# Nanobody mutants against a Paenibacillaceae thioredoxin

The target is thioredoxin from Paenibacillaceae.

Target sequence: MALIQVSDRDFEEIVMKSKVPVLVDFYADWCGPCRLVAPMLQELSEELHDRAVIVKVNVDDNPMTASEQHIMSIPTMKLFKDGKMAAMMIGLQPKNELTKMIHDLMQDGDHR

Starting nanobody (both chains numbered sequentially): QVQLVESGGGLVQAGGSLRLSCAASESTDIISDMGWFRQAPGPEREFVATIDIRTGKTYYRNSVKGRFTISRDNAKNTVYLQMNNMKPEDTAVYYCAAEPFGPLSPSEENFYWGQGTQVTVSS

A model of the two together, with the target as the first chain:
Amino acid sequence: MALIQVSDRDFEEIVMKSKVPVLVDFYADWCGPCRLVAPMLQELSEELHDRAVIVKVNVDDNPMTASEQHIMSIPTMKLFKDGKMAAMMIGLQPKNELTKMIHDLMQDGDHR
Amino acid sequence: QVQLVESGGGLVQAGGSLRLSCAASESTDIISDMGWFRQAPGPEREFVATIDIRTGKTYYRNSVKGRFTISRDNAKNTVYLQMNNMKPEDTAVYYCAAEPFGPLSPSEENFYWGQGTQVTVSS
Repeated sequence: MALIQVSDRDFEEIVMKSKVPVLVDFYADWCGPCRLVAPMLQELSEELHDRAVIVKVNVDDNPMTASEQHIMSIPTMKLFKDGKMAAMMIGLQPKNELTKMIHDLMQDGDHR
Repeated sequence: QVQLVESGGGLVQAGGSLRLSCAASESTDIISDMGWFRQAPGPEREFVATIDIRTGKTYYRNSVKGRFTISRDNAKNTVYLQMNNMKPEDTAVYYCAAEPFGPLSPSEENFYWGQGTQVTVSS
């Protein structure tokens, strides 16, 4: 199952208005490390099921979103909750660091 | 260290074809990707196509998918861009680029770049 591609047209609806946390992978096709992130995110998406959504934004195809999000380097992963950025990782990271970031966010909400 | 030499640019009529080549001066062991960017009159260079040196997988800008094909010859450290059904909007200076292996967050400033070759598509 391929991750959802998000564009300048639907970023607000899919990411900012989401009822669950959204991890956004900002990437470009020319970015070698970005390609290593994609399969990690596919695995993570399957583990999270419907508790969080993972999406991708191609910065070459979606320059308005990339600019508005101040993407200065790739890969960049941003975690959104309730329409606000809650966490960010820049560069290729091990899958367990990405998993920890998402789980930490979800567990903080469990105590409220 | 890595020097890139492009060739094959020129003038072509709309609907025609052109083939670019880019030869690397050294072994591609230190290169993760080789490909092309292009710049028309305007402020920014845009991605066109790239090939992952280790896997051979290819990637294309949406506007060129189905018309352009990137390939490589490992024996010669050379990549090719076959451009078919060319359109006036393909007119640009085409730059060969090589992405070094290693950076966890690559940026274009760290790429090796060729000098550029002009491609002009007349209507």

All structures here are computer models, and the effects on binding are predicted from them, not measured.

## 1. L104Y

In the starting nanobody, the first template, CDR3 residue L104 lies against target L92, and their backbones share a hydrogen bond. The tyrosine mutant is predicted to bind more weakly. It yields no reliable binding geometry, so the cause is uncertain, but a large ring may fit poorly beside this backbone pairing.

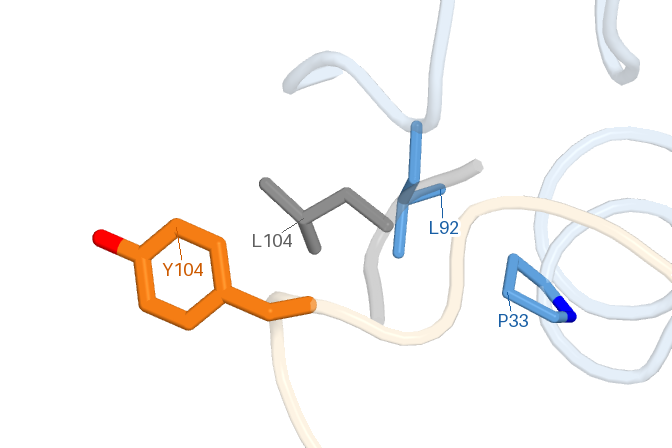
L104Y overlaid on the template's pose near target P33 and L92, with the old side chain gray, the new one orange and target residues blue. These views use one predicted model apiece and draw its polar contacts as dashes; the discussion ignores those that don't recur across predictions.

## 2. L104D, E108R, N110D

These changes all fall in CDR3, where L104 pairs with target L92, E108 grazes target W30 and N110 makes no consistent contact. The calculation favors the mutant, which becomes the template.

D104 keeps both the backbone bond and the contact with L92, so leucine is not required for either. R108 rests against W30, while D110 has no steady partner. Arginine's long, positively charged side chain suits an aromatic surface, but the gain cannot be assigned to any one change.

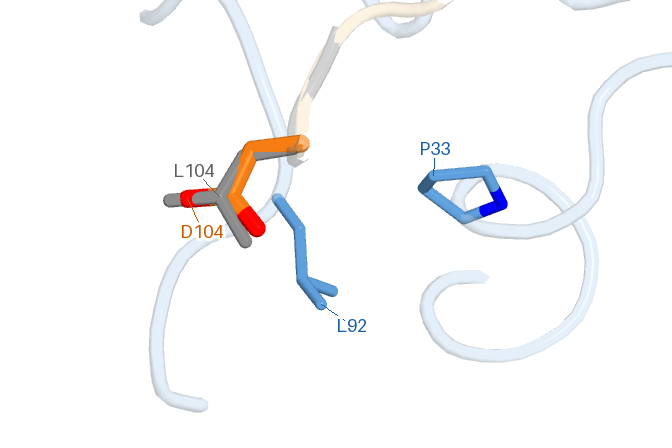
L104D beside target P33 and L92.

## 3. S105W

Binder S105, in CDR3, hydrogen-bonds to target S73 and the backbone of I74. With tryptophan here, the modelled interaction gets much weaker, and the change is dropped. No dependable pose emerges. The indole is probably too bulky for a site where serine approaches the target backbone.

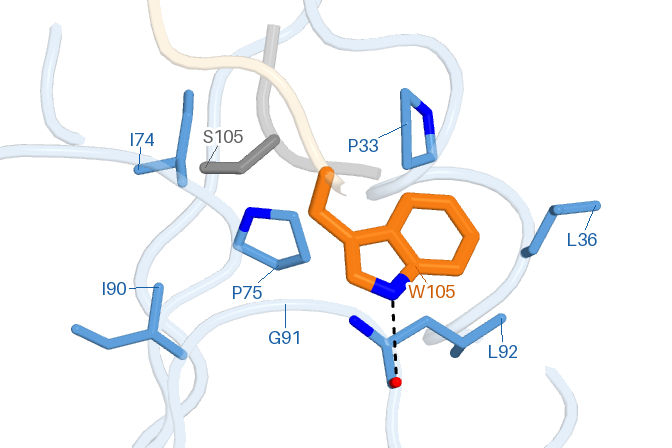
S105W among target P33, L36, I74, P75, I90, G91 and L92.

## 4. Y59Q, D104Y

Binder Y59, in CDR2, lies against target D29 and R35, while D104 pairs with target L92. The double mutant is strongly disfavored by the calculation and cannot be placed with confidence. Tyrosine at 104 was already unfavorable in mutant 1, but losing the ring at 59 may also contribute.

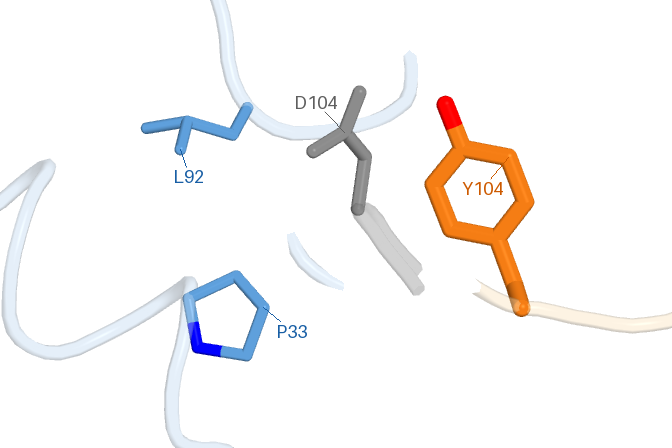
D104Y overlaid on the template's pose, with target P33 and L92.

## 5. P103S, F111H

In CDR3, P103 brushes target P33 and F111 sits against target W30. Changing both is computed to be unfavorable, so the template stands. The mutant's position on the target is uncertain. Serine may loosen the loop, and polar histidine may be a poorer partner for W30, but these effects are not separated.

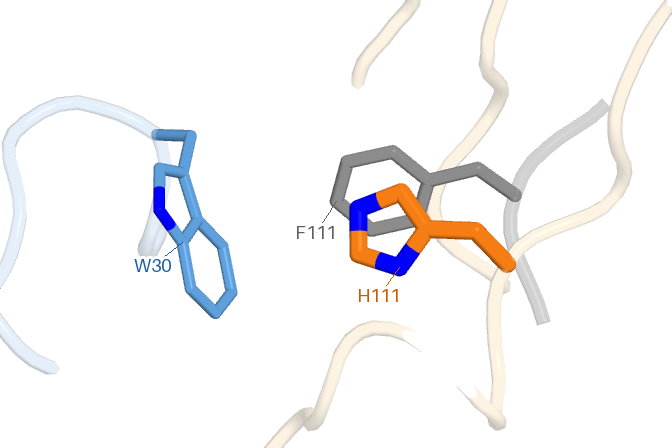
F111H next to target W30.

## 6. S32Y, F111L

Binder S32, in CDR1, has no regular contact with the target, whereas F111 touches target W30. This mutant is predicted to bind more tightly and is adopted as the template.

Y32 now covers target G32 and P33 at the start of a helix, and L111 retains the W30 contact. Elsewhere, binder E99 gains contact with target C31, and binder S105 reaches target I90 and hydrogen-bonds to the P75 backbone. An aromatic ring is a good match for a glycine-proline surface, although the leucine may share the credit.

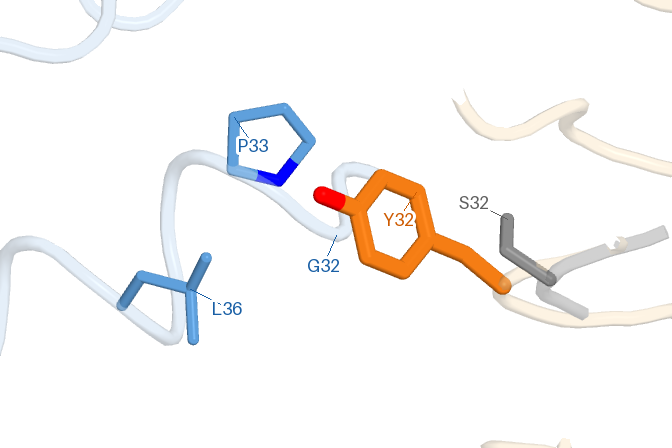
S32Y with target G32, P33 and L36.

## 7. E99Y, D104W, S105L

In CDR3, E99 touches target C31 and hydrogen-bonds to the G32 backbone, and D104 pairs with target L92. S105 contacts target I90 and hydrogen-bonds to S73 and the backbones of I74 and P75. The modelled interaction weakens, and none of the changes is kept.

Y99 moves to target W30, W104 to S73, and L105 to W30 and C31, with a backbone bond to I74. Binder P106 loses target W30 and C31, and binder Y59 loses target D29. The larger side chains appear to shift the loop, putting residue 105 where P106 had been.

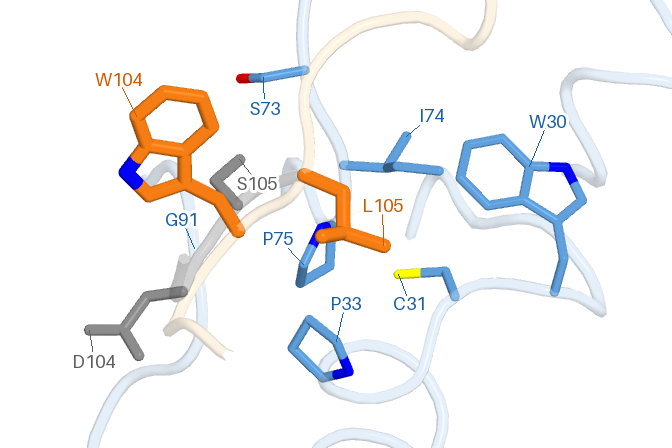
S105L and D104W with target W30, C31, P33, S73, I74, P75 and G91.

## 8. S105G

This change removes the side chain of binder S105, the residue hydrogen-bonded to target S73, I74 and P75. Predicted binding is far weaker, and no convincing pose is found. Avoiding bulk is evidently not enough here: glycine lacks the hydroxyl and may leave the loop too flexible.

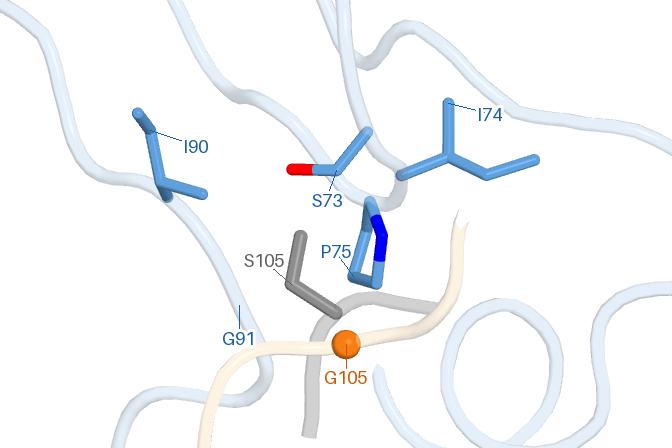
S105G near target S73, I74, P75, I90 and G91.

## 9. D52F, S105D, R108T

Binder D52, in CDR2, forms a salt bridge with target R35, and S105 bonds to the target's S73–P75 loop. R108 lies on target W30 and, in this template, also forms a salt bridge with D60. The calculation heavily disfavors the mutant and gives no trustworthy complex. Phenylalanine and threonine cannot form those salt bridges, and aspartate brings a charge close to the target backbone; any of these could be responsible.

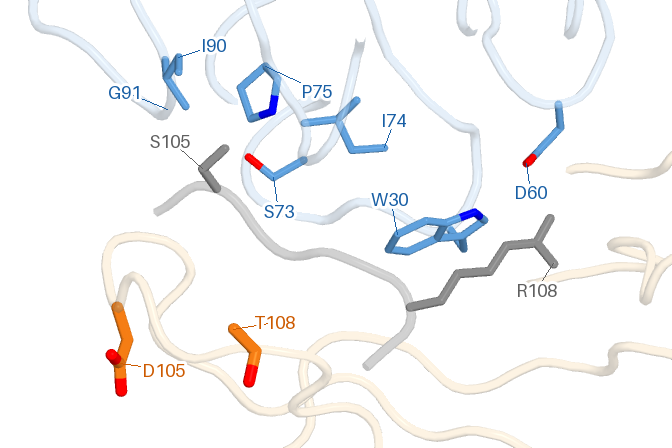
S105D and R108T overlaid on the template's pose, with target W30, D60, S73, I74, P75, I90 and G91.

## 10. Y59Q

Binder Y59, which rests against target D29 and R35, is now changed alone. The mutant is predicted to bind much more weakly and is set aside. Although its pose is unresolved, glutamine plausibly lacks the broad, flat surface that tyrosine offers these residues. This change could by itself account for the outcome of mutant 4.

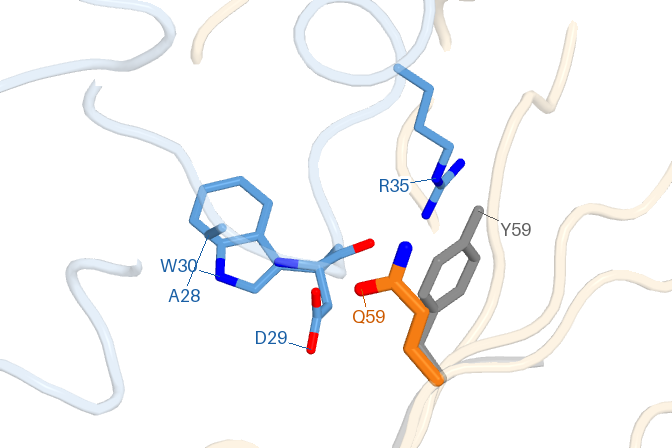
Y59Q overlaid on the template's pose, with target A28, D29, W30 and R35.

## 11. P106I

Binder P106, in CDR3, contacts target W30, C31 and P33 and shares a backbone hydrogen bond with I74. With isoleucine, the modelled interaction gets much stronger, and this mutant becomes the template.

I106 keeps the C31 contact and the I74 bond but gives up W30 and P33, while neighboring S105 loses its hydrogen bonds to target S73, I74 and P75. The contacts alone therefore do not explain the gain. Unlike proline, isoleucine has a backbone NH, which might allow better pairing with I74.

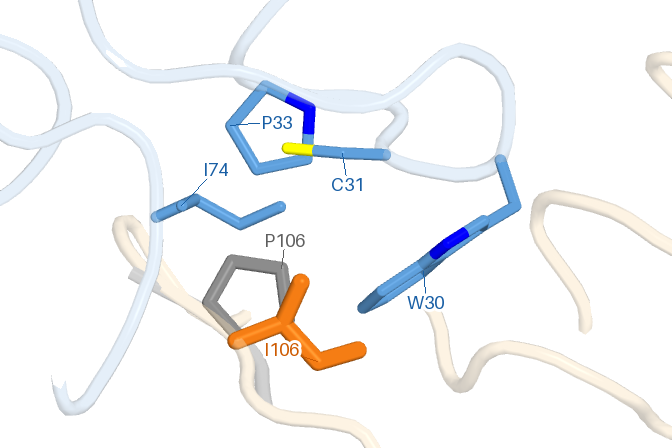
P106I with target W30, C31, P33 and I74.

## 12. S105W

In the new template, binder S105 only skims target P33, S73, I74, P75, I90 and G91. Tryptophan is disfavored by the calculation, though less severely than in mutant 3. W105 does settle against S73, I90 and G91, but the added contact brings no benefit, perhaps because fitting the ring strains the loop.

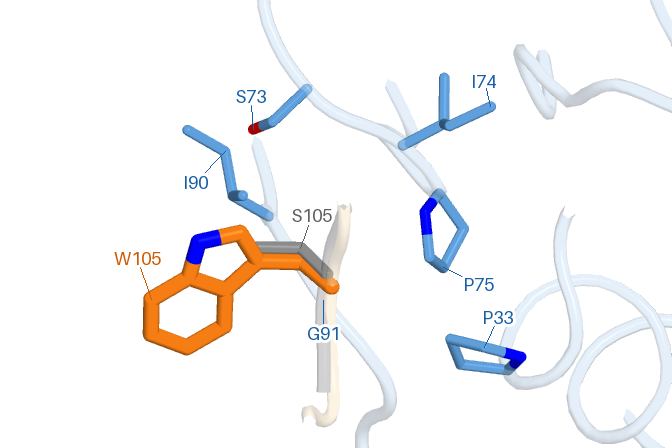
S105W with target P33, S73, I74, P75, I90 and G91.

## 13. M34I

Binder M34, in CDR1, makes no lasting contact with the target. Predicted binding is essentially unchanged, and the template keeps methionine. I34 also stays off the interface, as expected for a conservative swap at a position that usually faces the nanobody core.

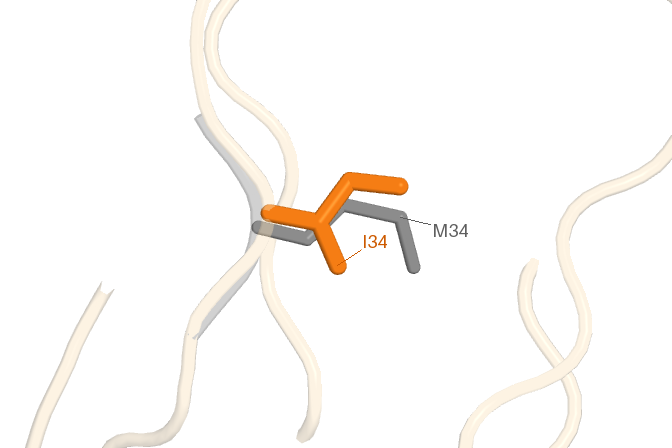
M34I, with no target residue close enough to be drawn.

## 14. D52E, S105W

Binder D52 pairs with the charge of target R35, and S105 lightly touches the target around S73 and I90. The combination is computed to be unfavorable and is not retained.

E52 preserves the salt bridge and W105 again meets target S73, I90 and G91, but binder Y59 loses its contact with target D29 and a hydrogen bond to R35. The longer glutamate may disturb Y59, though tryptophan alone was already unfavorable.

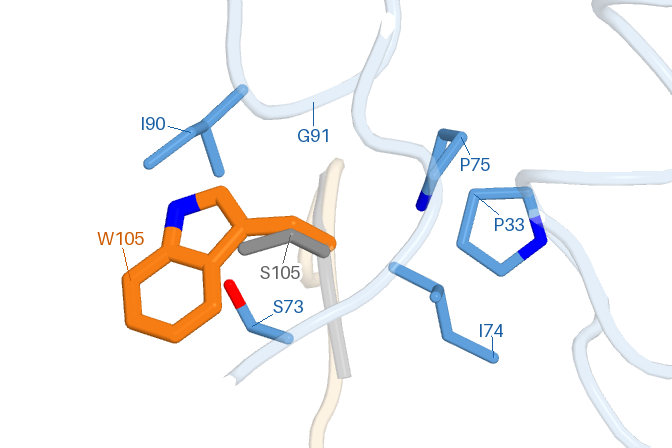
S105W beside target P33, S73, I74, P75, I90 and G91.

## 15. D104N

Binder D104 touches target L92 and pairs with its backbone. The calculation shows no clear preference for asparagine, so aspartate stays. N104 keeps both interactions, suggesting that a compact side chain matters more here than a negative charge.

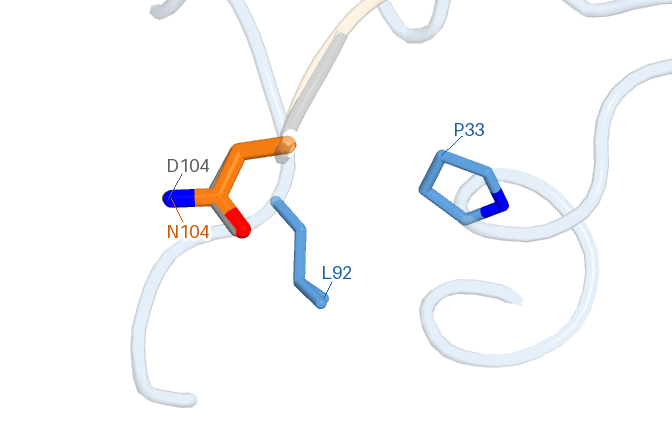
D104N next to target P33 and L92.

## 16. S105L, S107T

Binder S105 sits loosely by the target's S73–P75 loop, and S107, also in CDR3, contacts target S73. The modelled interaction becomes far weaker, leaving the template in place.

L105 presses against target S73, I74, I90 and G91, while T107 maintains the S73 contact. Leucine is the likelier cause, since every replacement of S105 has come in a disfavored mutant, but the branched threonine is not tested alone.

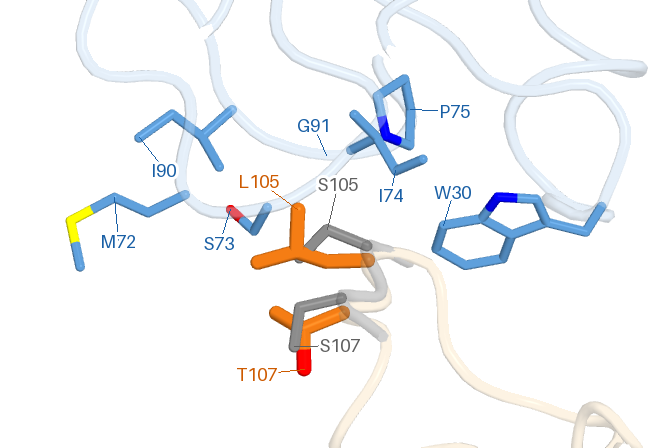
S105L and S107T with target W30, M72, S73, I74, P75, I90 and G91.

## 17. Y32F, D104N

Binder Y32 covers target G32 and P33, and D104 pairs with target L92. This mutant is predicted to bind about as well as the template, which is retained. F32 keeps tyrosine's contacts and adds target L36, while N104 behaves like aspartate. Both changes preserve side-chain shape, which may explain the tolerance.

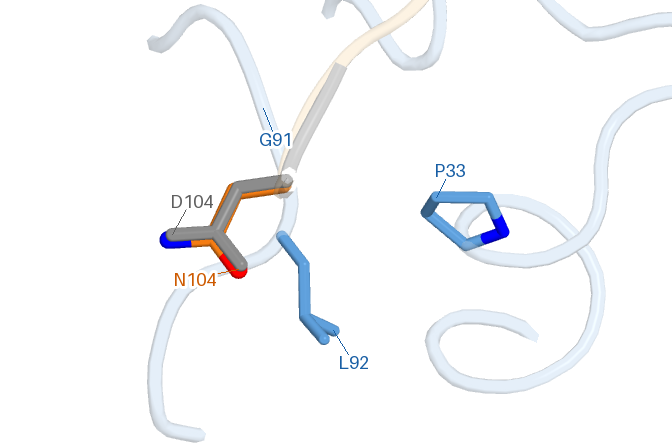
D104N with target P33, G91 and L92.

## 18. Y32F

Here the only change removes the hydroxyl from binder Y32, whose ring lies over target G32 and P33. The computed effect is neutral, and tyrosine remains. F32 again extends to target L36 without evident benefit, so the ring appears to be the useful feature and the hydroxyl dispensable.

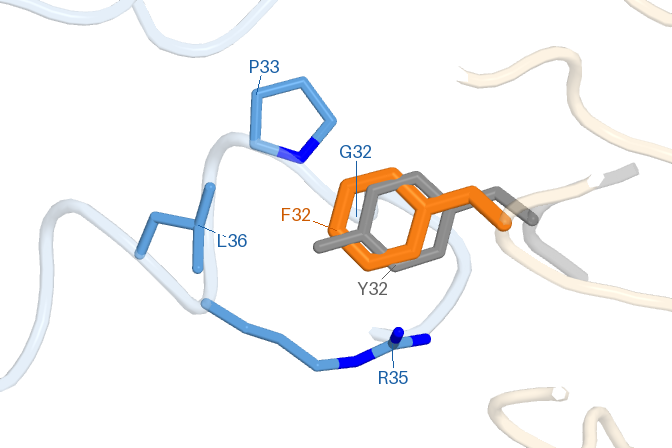
Y32F with target G32, P33, R35 and L36.

## 19. P103L, S107R

Binder P103 makes glancing contact with target P33, and S107 touches target S73. The modelled interaction stays about the same, and neither change is carried forward. L103 remains marginal and R107 still meets S73, suggesting that both positions have room for larger side chains but find no new partners.

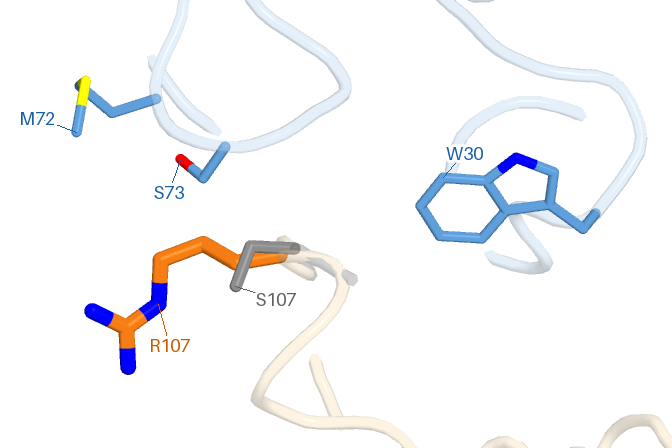
S107R near target W30, M72 and S73.

## The best design

The best design is mutant 11, which carries S32Y, L104D, P106I, E108R, N110D and F111L. It is predicted to bind much more tightly than the starting nanobody, with moderate confidence in the modelled interface.

Final sequence: QVQLVESGGGLVQAGGSLRLSCAASESTDIIYDMGWFRQAPGPEREFVATIDIRTGKTYYRNSVKGRFTISRDNAKNTVYLQMNNMKPEDTAVYYCAAEPFGPDSISREDLYWGQGTQVTVSS

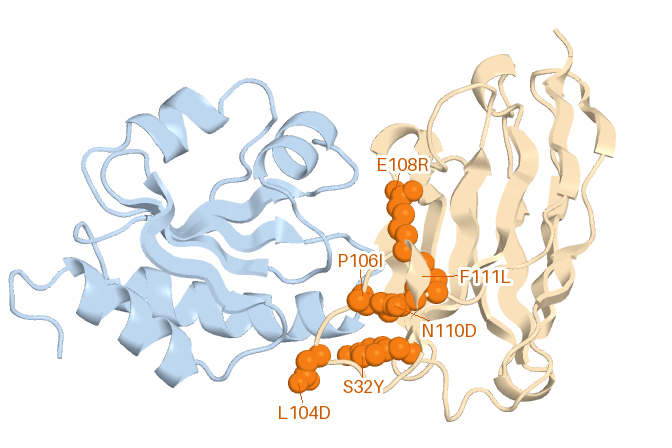
The final complex, with the target pale blue, the binder pale orange and side chains that differ from the start as orange spheres.

## What the predictions favor

The predictions favor surrounding target W30 with largely nonpolar surface, supplied by binder F37, F47, T50 and L111, together with R108, which also pairs with target D60. Target R35 is met by acidic side chains at binder 33 and 52 and by Y59, whose ring also covers target D29. Target G32 and P33 suit an aromatic residue at binder 32, either tyrosine or phenylalanine.

CDR3 holds the target's backbone, with E99 bonding to G32, residue 104 to L92 and residue 106 to I74. The calculation favors a compact aspartate or asparagine at 104, serine at 105 and, most clearly, isoleucine over proline at 106, against target C31.

The changes to avoid are large aromatics at binder 104, glutamine at 59, and tryptophan or glycine at 105. Leucine or aspartate at 105, histidine at 111 and loss of the salt bridges are also suspect, though they occur only in combinations. Added contact does not by itself improve predicted binding: on this target, preserving the fit of CDR3 appears to matter more.